# Fitting a minibinder to glutaredoxin-related protein 5

The site on mitochondrial glutaredoxin-related protein 5 posed a problem of mixed chemistry. Aromatic and aliphatic side chains lay among amides, charged groups and exposed backbone, so a binder had to cover nonpolar surface without depriving the neighbouring polar groups of partners.

Target sequence: SGSAEQLDALVKKDKVVVFLKGTPEQPQCGFSNAVVQILRLHGVRDYAAYNVLDDPQLRQGIKDYSNWPTIPQVYLDGEFVGGCDILLQMHQNGDLVEELKKLGIRSALLDEKKDQDSK

Starting minibinder, 77 residues: SRREALRAHLEENKAEKEDILANLEKWKFGEDSFGYVEDMVPPDATDAEKVAAARELGRRIIQILKEFIERKLAELQ

No experimental measurements were used; all structures and binding effects were computational predictions. At each step, a script changed one or two residues in the best design so far.

## The target's Arg40 and His91 edges

The first step placed Asn13His and Trp27Pro in the starting design and left predicted binding about where it was. In helix 1, binder His13 lay against target Arg40 and Leu41 and hydrogen-bonded to the Arg40 backbone, whereas the asparagine had only grazed Glu112. In the loop, proline gave up tryptophan's contact with target Gly30 and Asn33. The binder shifted, and gains perhaps offset losses. Neither change was kept.

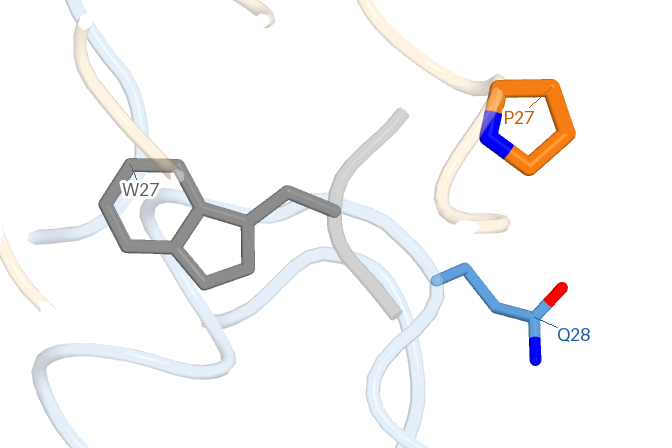
Trp27Pro near target Gln28, with the old binder laid onto the new pose; in close-ups the old side chain is gray, the new one orange and target residues blue. These views use one predicted model apiece and draw its polar contacts as dashes; the description keeps to bonds found in a majority of the models.

Glu16Ser with Phe68His greatly strengthened predicted binding. Binder Ser16 exchanged glutamate's salt bridges to target Arg40 and Arg45 for hydrogen bonds to Gln37 and Arg40. In helix 3, His68 lost phenylalanine's contact with target Leu41 but added a hydrogen bond to His91, which plausibly suited this partly polar edge. The pose moved, and binder Glu12 paired with target Arg40. Both changes were carried forward, their contributions unresolved.

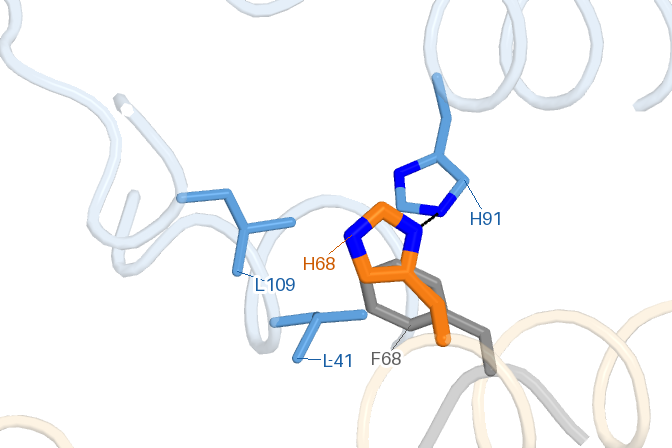
Phe68His with target Leu41, His91 and Leu109.

## The binder's loop and flanking helices

With Leu6Trp and Lys28Phe applied, binding was presumably much reduced, and no reliable pose emerged. Binder Leu6, in helix 1, had scarcely reached target Ala108, while Lys28, in the loop, had formed a backbone-to-backbone hydrogen bond with target Gly30. Either aromatic replacement might have been difficult to accommodate, and the pair was discarded.

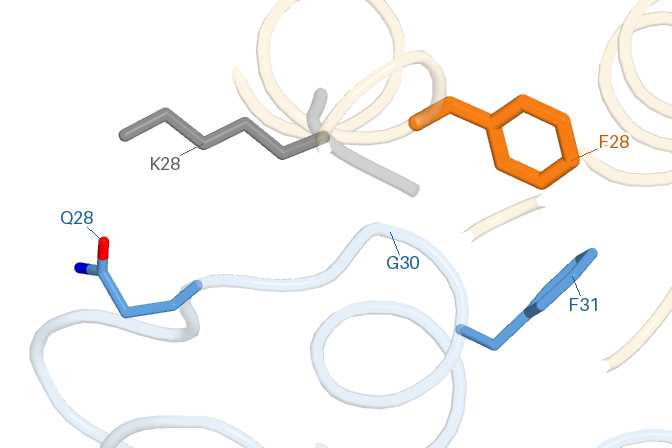
Lys28Phe near target Gln28, Gly30 and Phe31, with the variant laid onto the earlier pose.

The Ile64Tyr variant performed far worse in prediction than the best design so far. Like isoleucine, tyrosine rested on target Leu88 and Gln92, but distant interactions disappeared, including the salt bridge from binder Glu12 to target Arg40. The local contacts did not explain the loss; the larger ring may have disturbed the seating of helix 3.

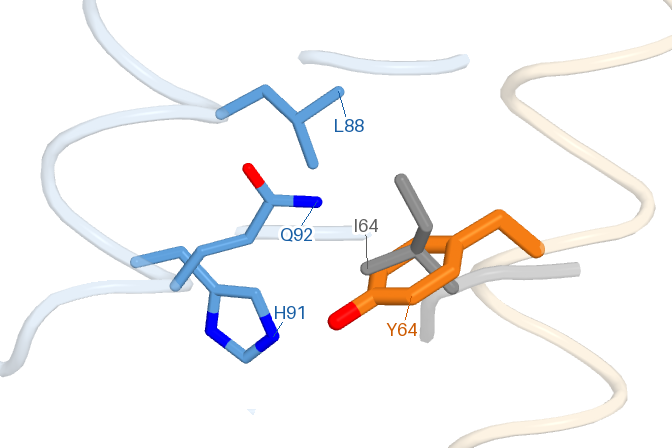
Ile64Tyr with target Leu88, His91 and Gln92.

Against the best design so far, Lys17Met with Lys28Glu likely lost on binding. Binder Lys17, in helix 1, had hydrogen-bonded to both the side chain and backbone of target Gln37. Methionine, lacking a side-chain donor, kept only the packing. Binder Glu28 lost the backbone bond to target Gly30, and binder Tyr36 lost its hydrogen bond to target Thr70. Either change could have been responsible.

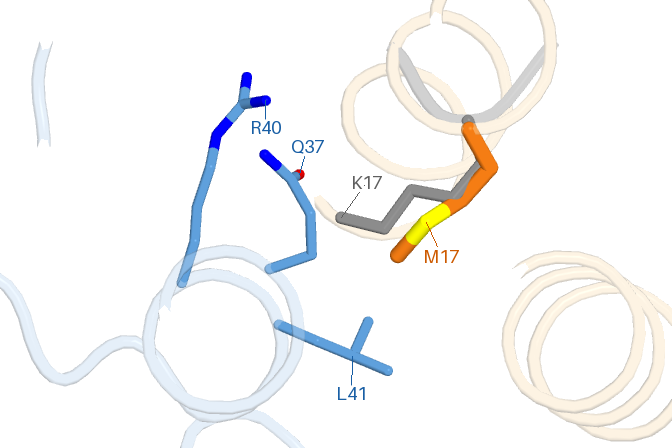
Lys17Met with target Gln37, Arg40 and Leu41.

Introducing Phe29Tyr and Ile64Phe shifted predicted binding sharply for the worse, leaving no dependable pose. Binder Phe29 had lain against target Gly30 and Phe31, where an added hydroxyl might have lacked room or a partner. However, position 64 had already responded poorly to an aromatic ring, so the tyrosine could not be singled out.

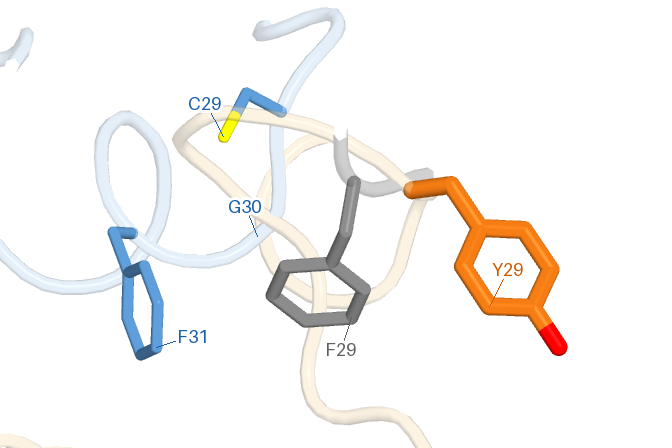
Phe29Tyr near target Cys29, Gly30 and Phe31, with the variant laid onto the earlier pose.

Arg2Leu with Leu57Glu greatly weakened modelled binding. Near the binder's amino terminus, leucine removed a salt bridge to target Glu112, along with a like-charge approach to Arg106. In helix 3, Glu57 still touched target Phe31 but brought a carboxylate close to Asp85, a probable source of repulsion. The pose shifted, and binder His9 and Glu12 lost their contacts.

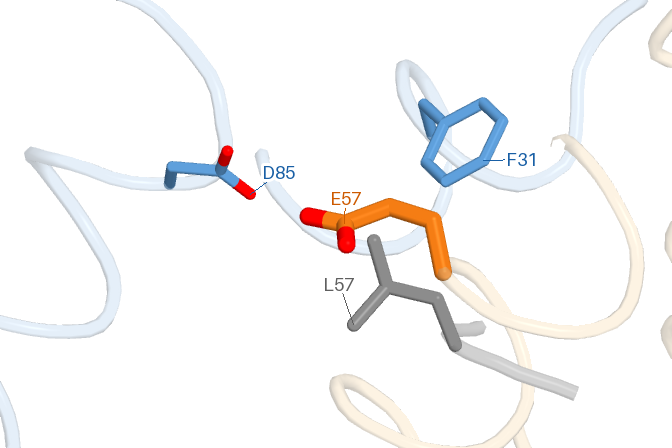
Leu57Glu with target Phe31 and Asp85.

With Arg2Glu and Phe29Met applied, binding was presumably reduced by a wide margin, and the binder could not be placed with confidence. The first change reversed a charge that had paired with target Glu112. The second substituted a flexible chain for the flat ring against target Gly30 and Phe31. Their effects could not be separated.

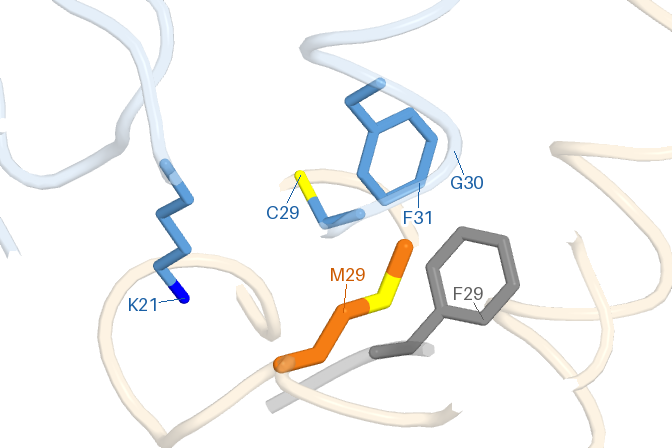
Phe29Met with target Lys21, Cys29, Gly30 and Phe31.

The Lys17Arg variant was predicted to perform worse than the best design so far. Arginine preserved lysine's hydrogen bonds and packing with target Gln37, so hydrogen bonding there was apparently insufficient to explain the preference for lysine. As in the methionine variant, binder Tyr36 lost its bond to target Thr70, suggesting a subtle readjustment across the interface.

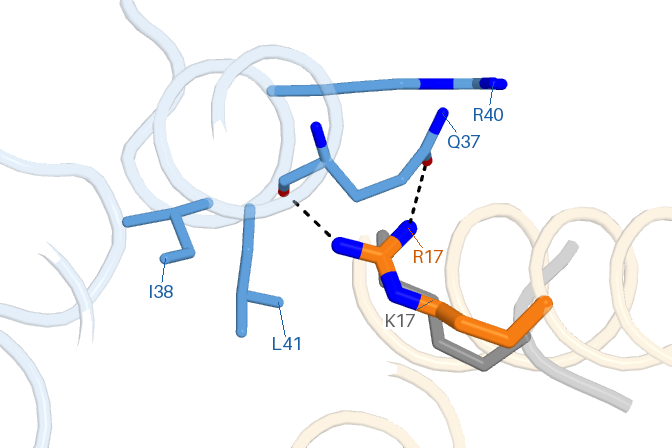
Lys17Arg with target Gln37, Ile38, Arg40 and Leu41.

Phe29Ser likely lost heavily on binding and yielded no credible pose. Made alone, this change isolated the importance of the binder's loop phenylalanine, since a small polar side chain could hardly cover target Gly30 and Phe31. The tyrosine and methionine variants were consistent with a specific need for phenylalanine, although each had carried another change.

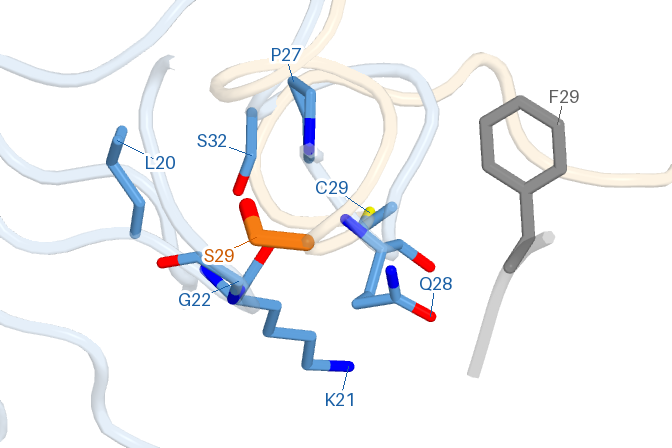
Phe29Ser near target Lys21, Pro27, Gln28 and Cys29, with the variant laid onto the earlier pose.

## The target's Phe31 and its surroundings

Asp32Thr and Leu57Ile, placed in the best design so far, shifted predicted binding unfavorably. Binder Asp32, in helix 2, had formed salt bridges with target Lys21, Arg59 and Lys63, whereas neutral threonine merely touched Lys21. Binder Ile57 retained contact with target Phe31, making the lost charge the more plausible cause. The bond from binder Tyr36 to target Thr70 also disappeared.

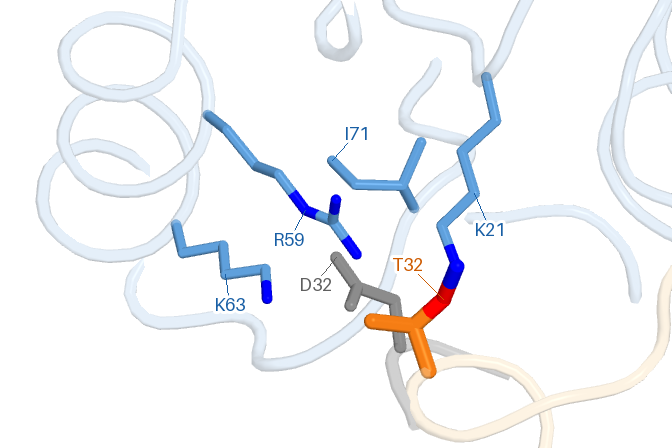
Asp32Thr with target Lys21, Arg59, Lys63 and Ile71.

Gly58Tyr strengthened predicted binding. The glycine in helix 3 had only brushed target Phe31, but tyrosine reached Gly30 and Ala34 and hydrogen-bonded to Asn33. Its ring probably filled vacant space over these small residues while finding a polar partner nearby. Binder Trp27 also gained contact with target Pro27 and Cys29, although binder Leu65 lost target Leu41. This variant became the best design so far.

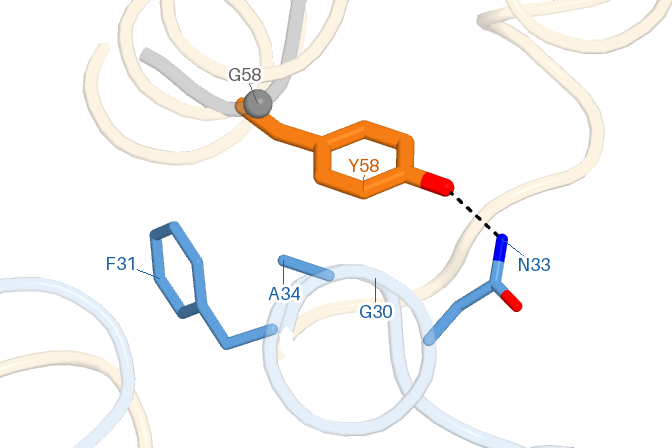
Gly58Tyr with target Gly30, Phe31, Asn33 and Ala34.

With Ala54Thr and His68Asp applied, binding was presumably reduced. Binder Thr54 met target Phe31 much as alanine had. Binder Asp68 kept a hydrogen bond to target His91 but no longer packed against it, suggesting that histidine's ring had contributed alongside its polarity. A cost from the branched threonine in helix 3 could not be excluded.

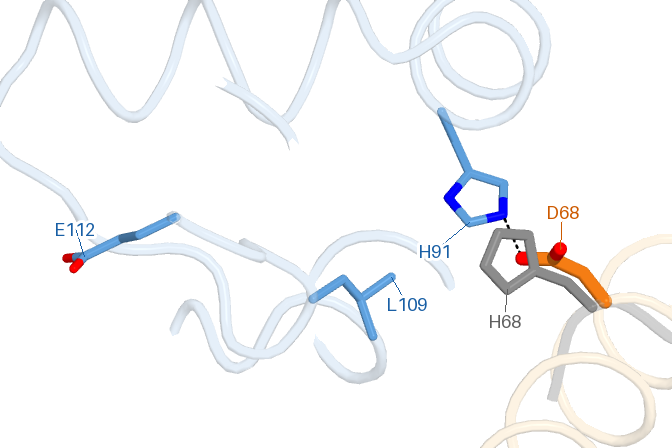
His68Asp with target His91, Leu109 and Glu112.

The variant carrying Asp32Asn and Lys72Ala performed far worse in prediction than the best design so far. Binder Asn32 hydrogen-bonded to target Lys21 and Gln28, but the salt bridges were gone and the pose shifted. Binder Lys72 had made no persistent target contact, so the missing carboxylate was again the likelier explanation.

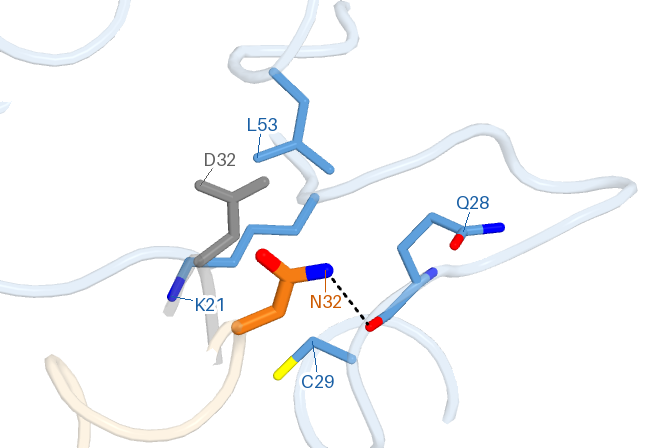
Asp32Asn near target Lys21, Gln28, Cys29 and Leu53, with the old binder laid onto the new pose.

Ala54Gly with Leu65Trp likely lost on binding by a large margin. Glycine nearly abandoned target Phe31 and may have loosened helix 3. Binder Leu65 had fitted against target Gln37, Ile38 and His91; tryptophan kept Gln37 but otherwise met Leu41. Binder Asn13 and Ser16 lost contacts, perhaps because the indole crowded helix 1.

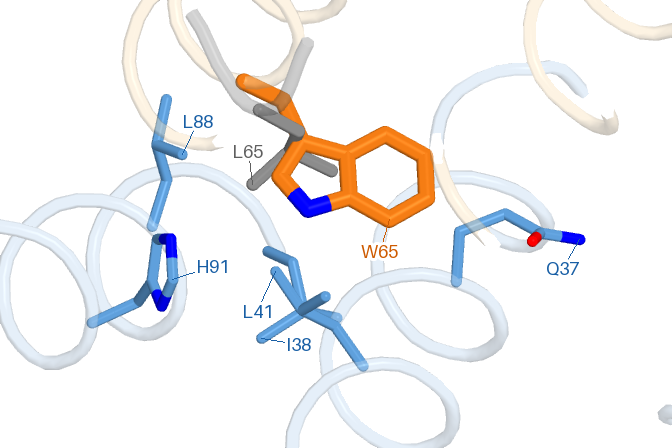
Leu65Trp with target Gln37, Ile38, Leu41, Leu88 and His91.

## The target's Gln37, Leu88 and Gln92

Ser16Asn and Ile64Leu left predicted binding about where it was, and neither was retained. Binder Asn16 rested on target Arg40 instead of hydrogen-bonding to Gln37, while Leu64 only skimmed target Leu88 and Gln92. Both positions seemed to tolerate a conservative replacement, even with some loss of contact.

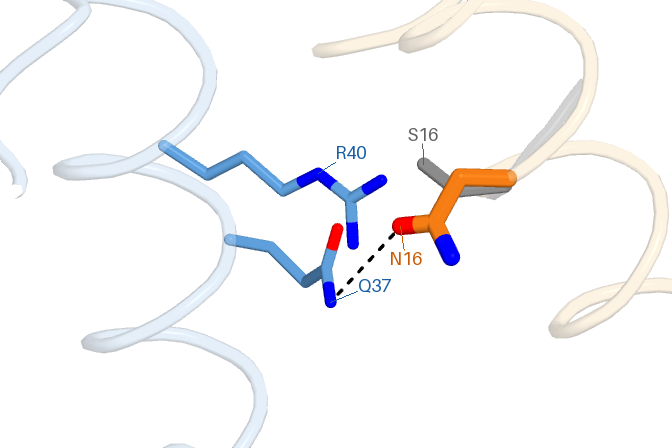
Ser16Asn with target Gln37 and Arg40.

Asp32Glu with Ile64Ala greatly weakened predicted binding. Despite retaining the charge, binder Glu32 lay against target Cys29 and formed none of aspartate's salt bridges, suggesting that reach mattered as well. Binder Ala64 lost target Leu88 and scarcely met Gln92. Because leucine had been tolerated with similarly light contact, the glutamate was suspect, though neither change was isolated.

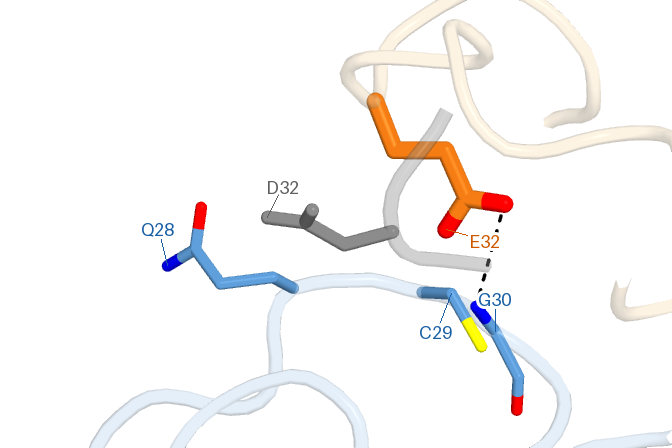
Asp32Glu near target Gln28, Cys29 and Gly30, with the old binder laid onto the new pose.

## What the target wants from a binder

The best design overall combined Glu16Ser, Phe68His and Gly58Tyr. Its interface was modelled with confidence, and its predicted binding was far better than that of the starting design.

Final sequence: SRREALRAHLEENKASKEDILANLEKWKFGEDSFGYVEDMVPPDATDAEKVAAARELYRRIIQILKEHIERKLAELQ

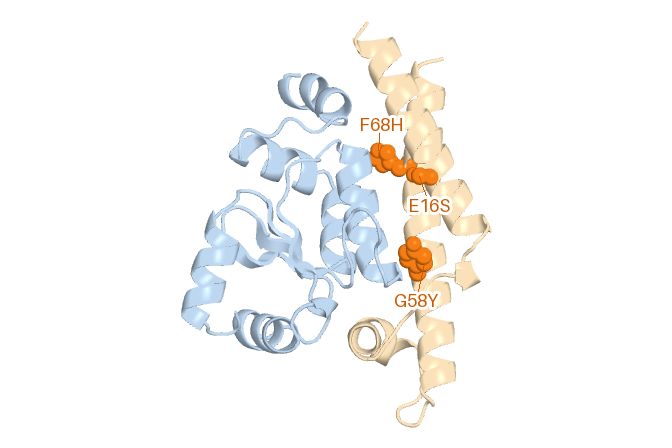
The final complex, with the target pale blue, the binder pale orange and side chains that differ from the start as orange spheres.

The predictions favored a nonpolar enclosure of target Phe31, formed by binder Phe29, Tyr36, Ala54, Leu57 and Ile61. Of these, Phe29 had direct support from a single change, while Tyr36, never varied, also hydrogen-bonded to target Thr70. Beside them, tyrosine at binder position 58 covered target Gly30 and Ala34 and bonded to Asn33.

Around this centre, the predictions favored closely matched polar groups in the binder: aspartate at 32 for target Lys21, Arg59 and Lys63, lysine at 17 for target Gln37, and a small neutral polar residue at 16 together with histidine at 68, the latter facing target His91. Medium-sized aliphatic side chains suited binder positions 64 and 65.

The predictions argued against serine at binder position 29, tyrosine at 64 and arginine at 17. On the less direct evidence of paired changes, they also disfavored neutralizing or lengthening binder Asp32, enlarging binder Leu65, and placing an acid at binder position 57 beside target Asp85.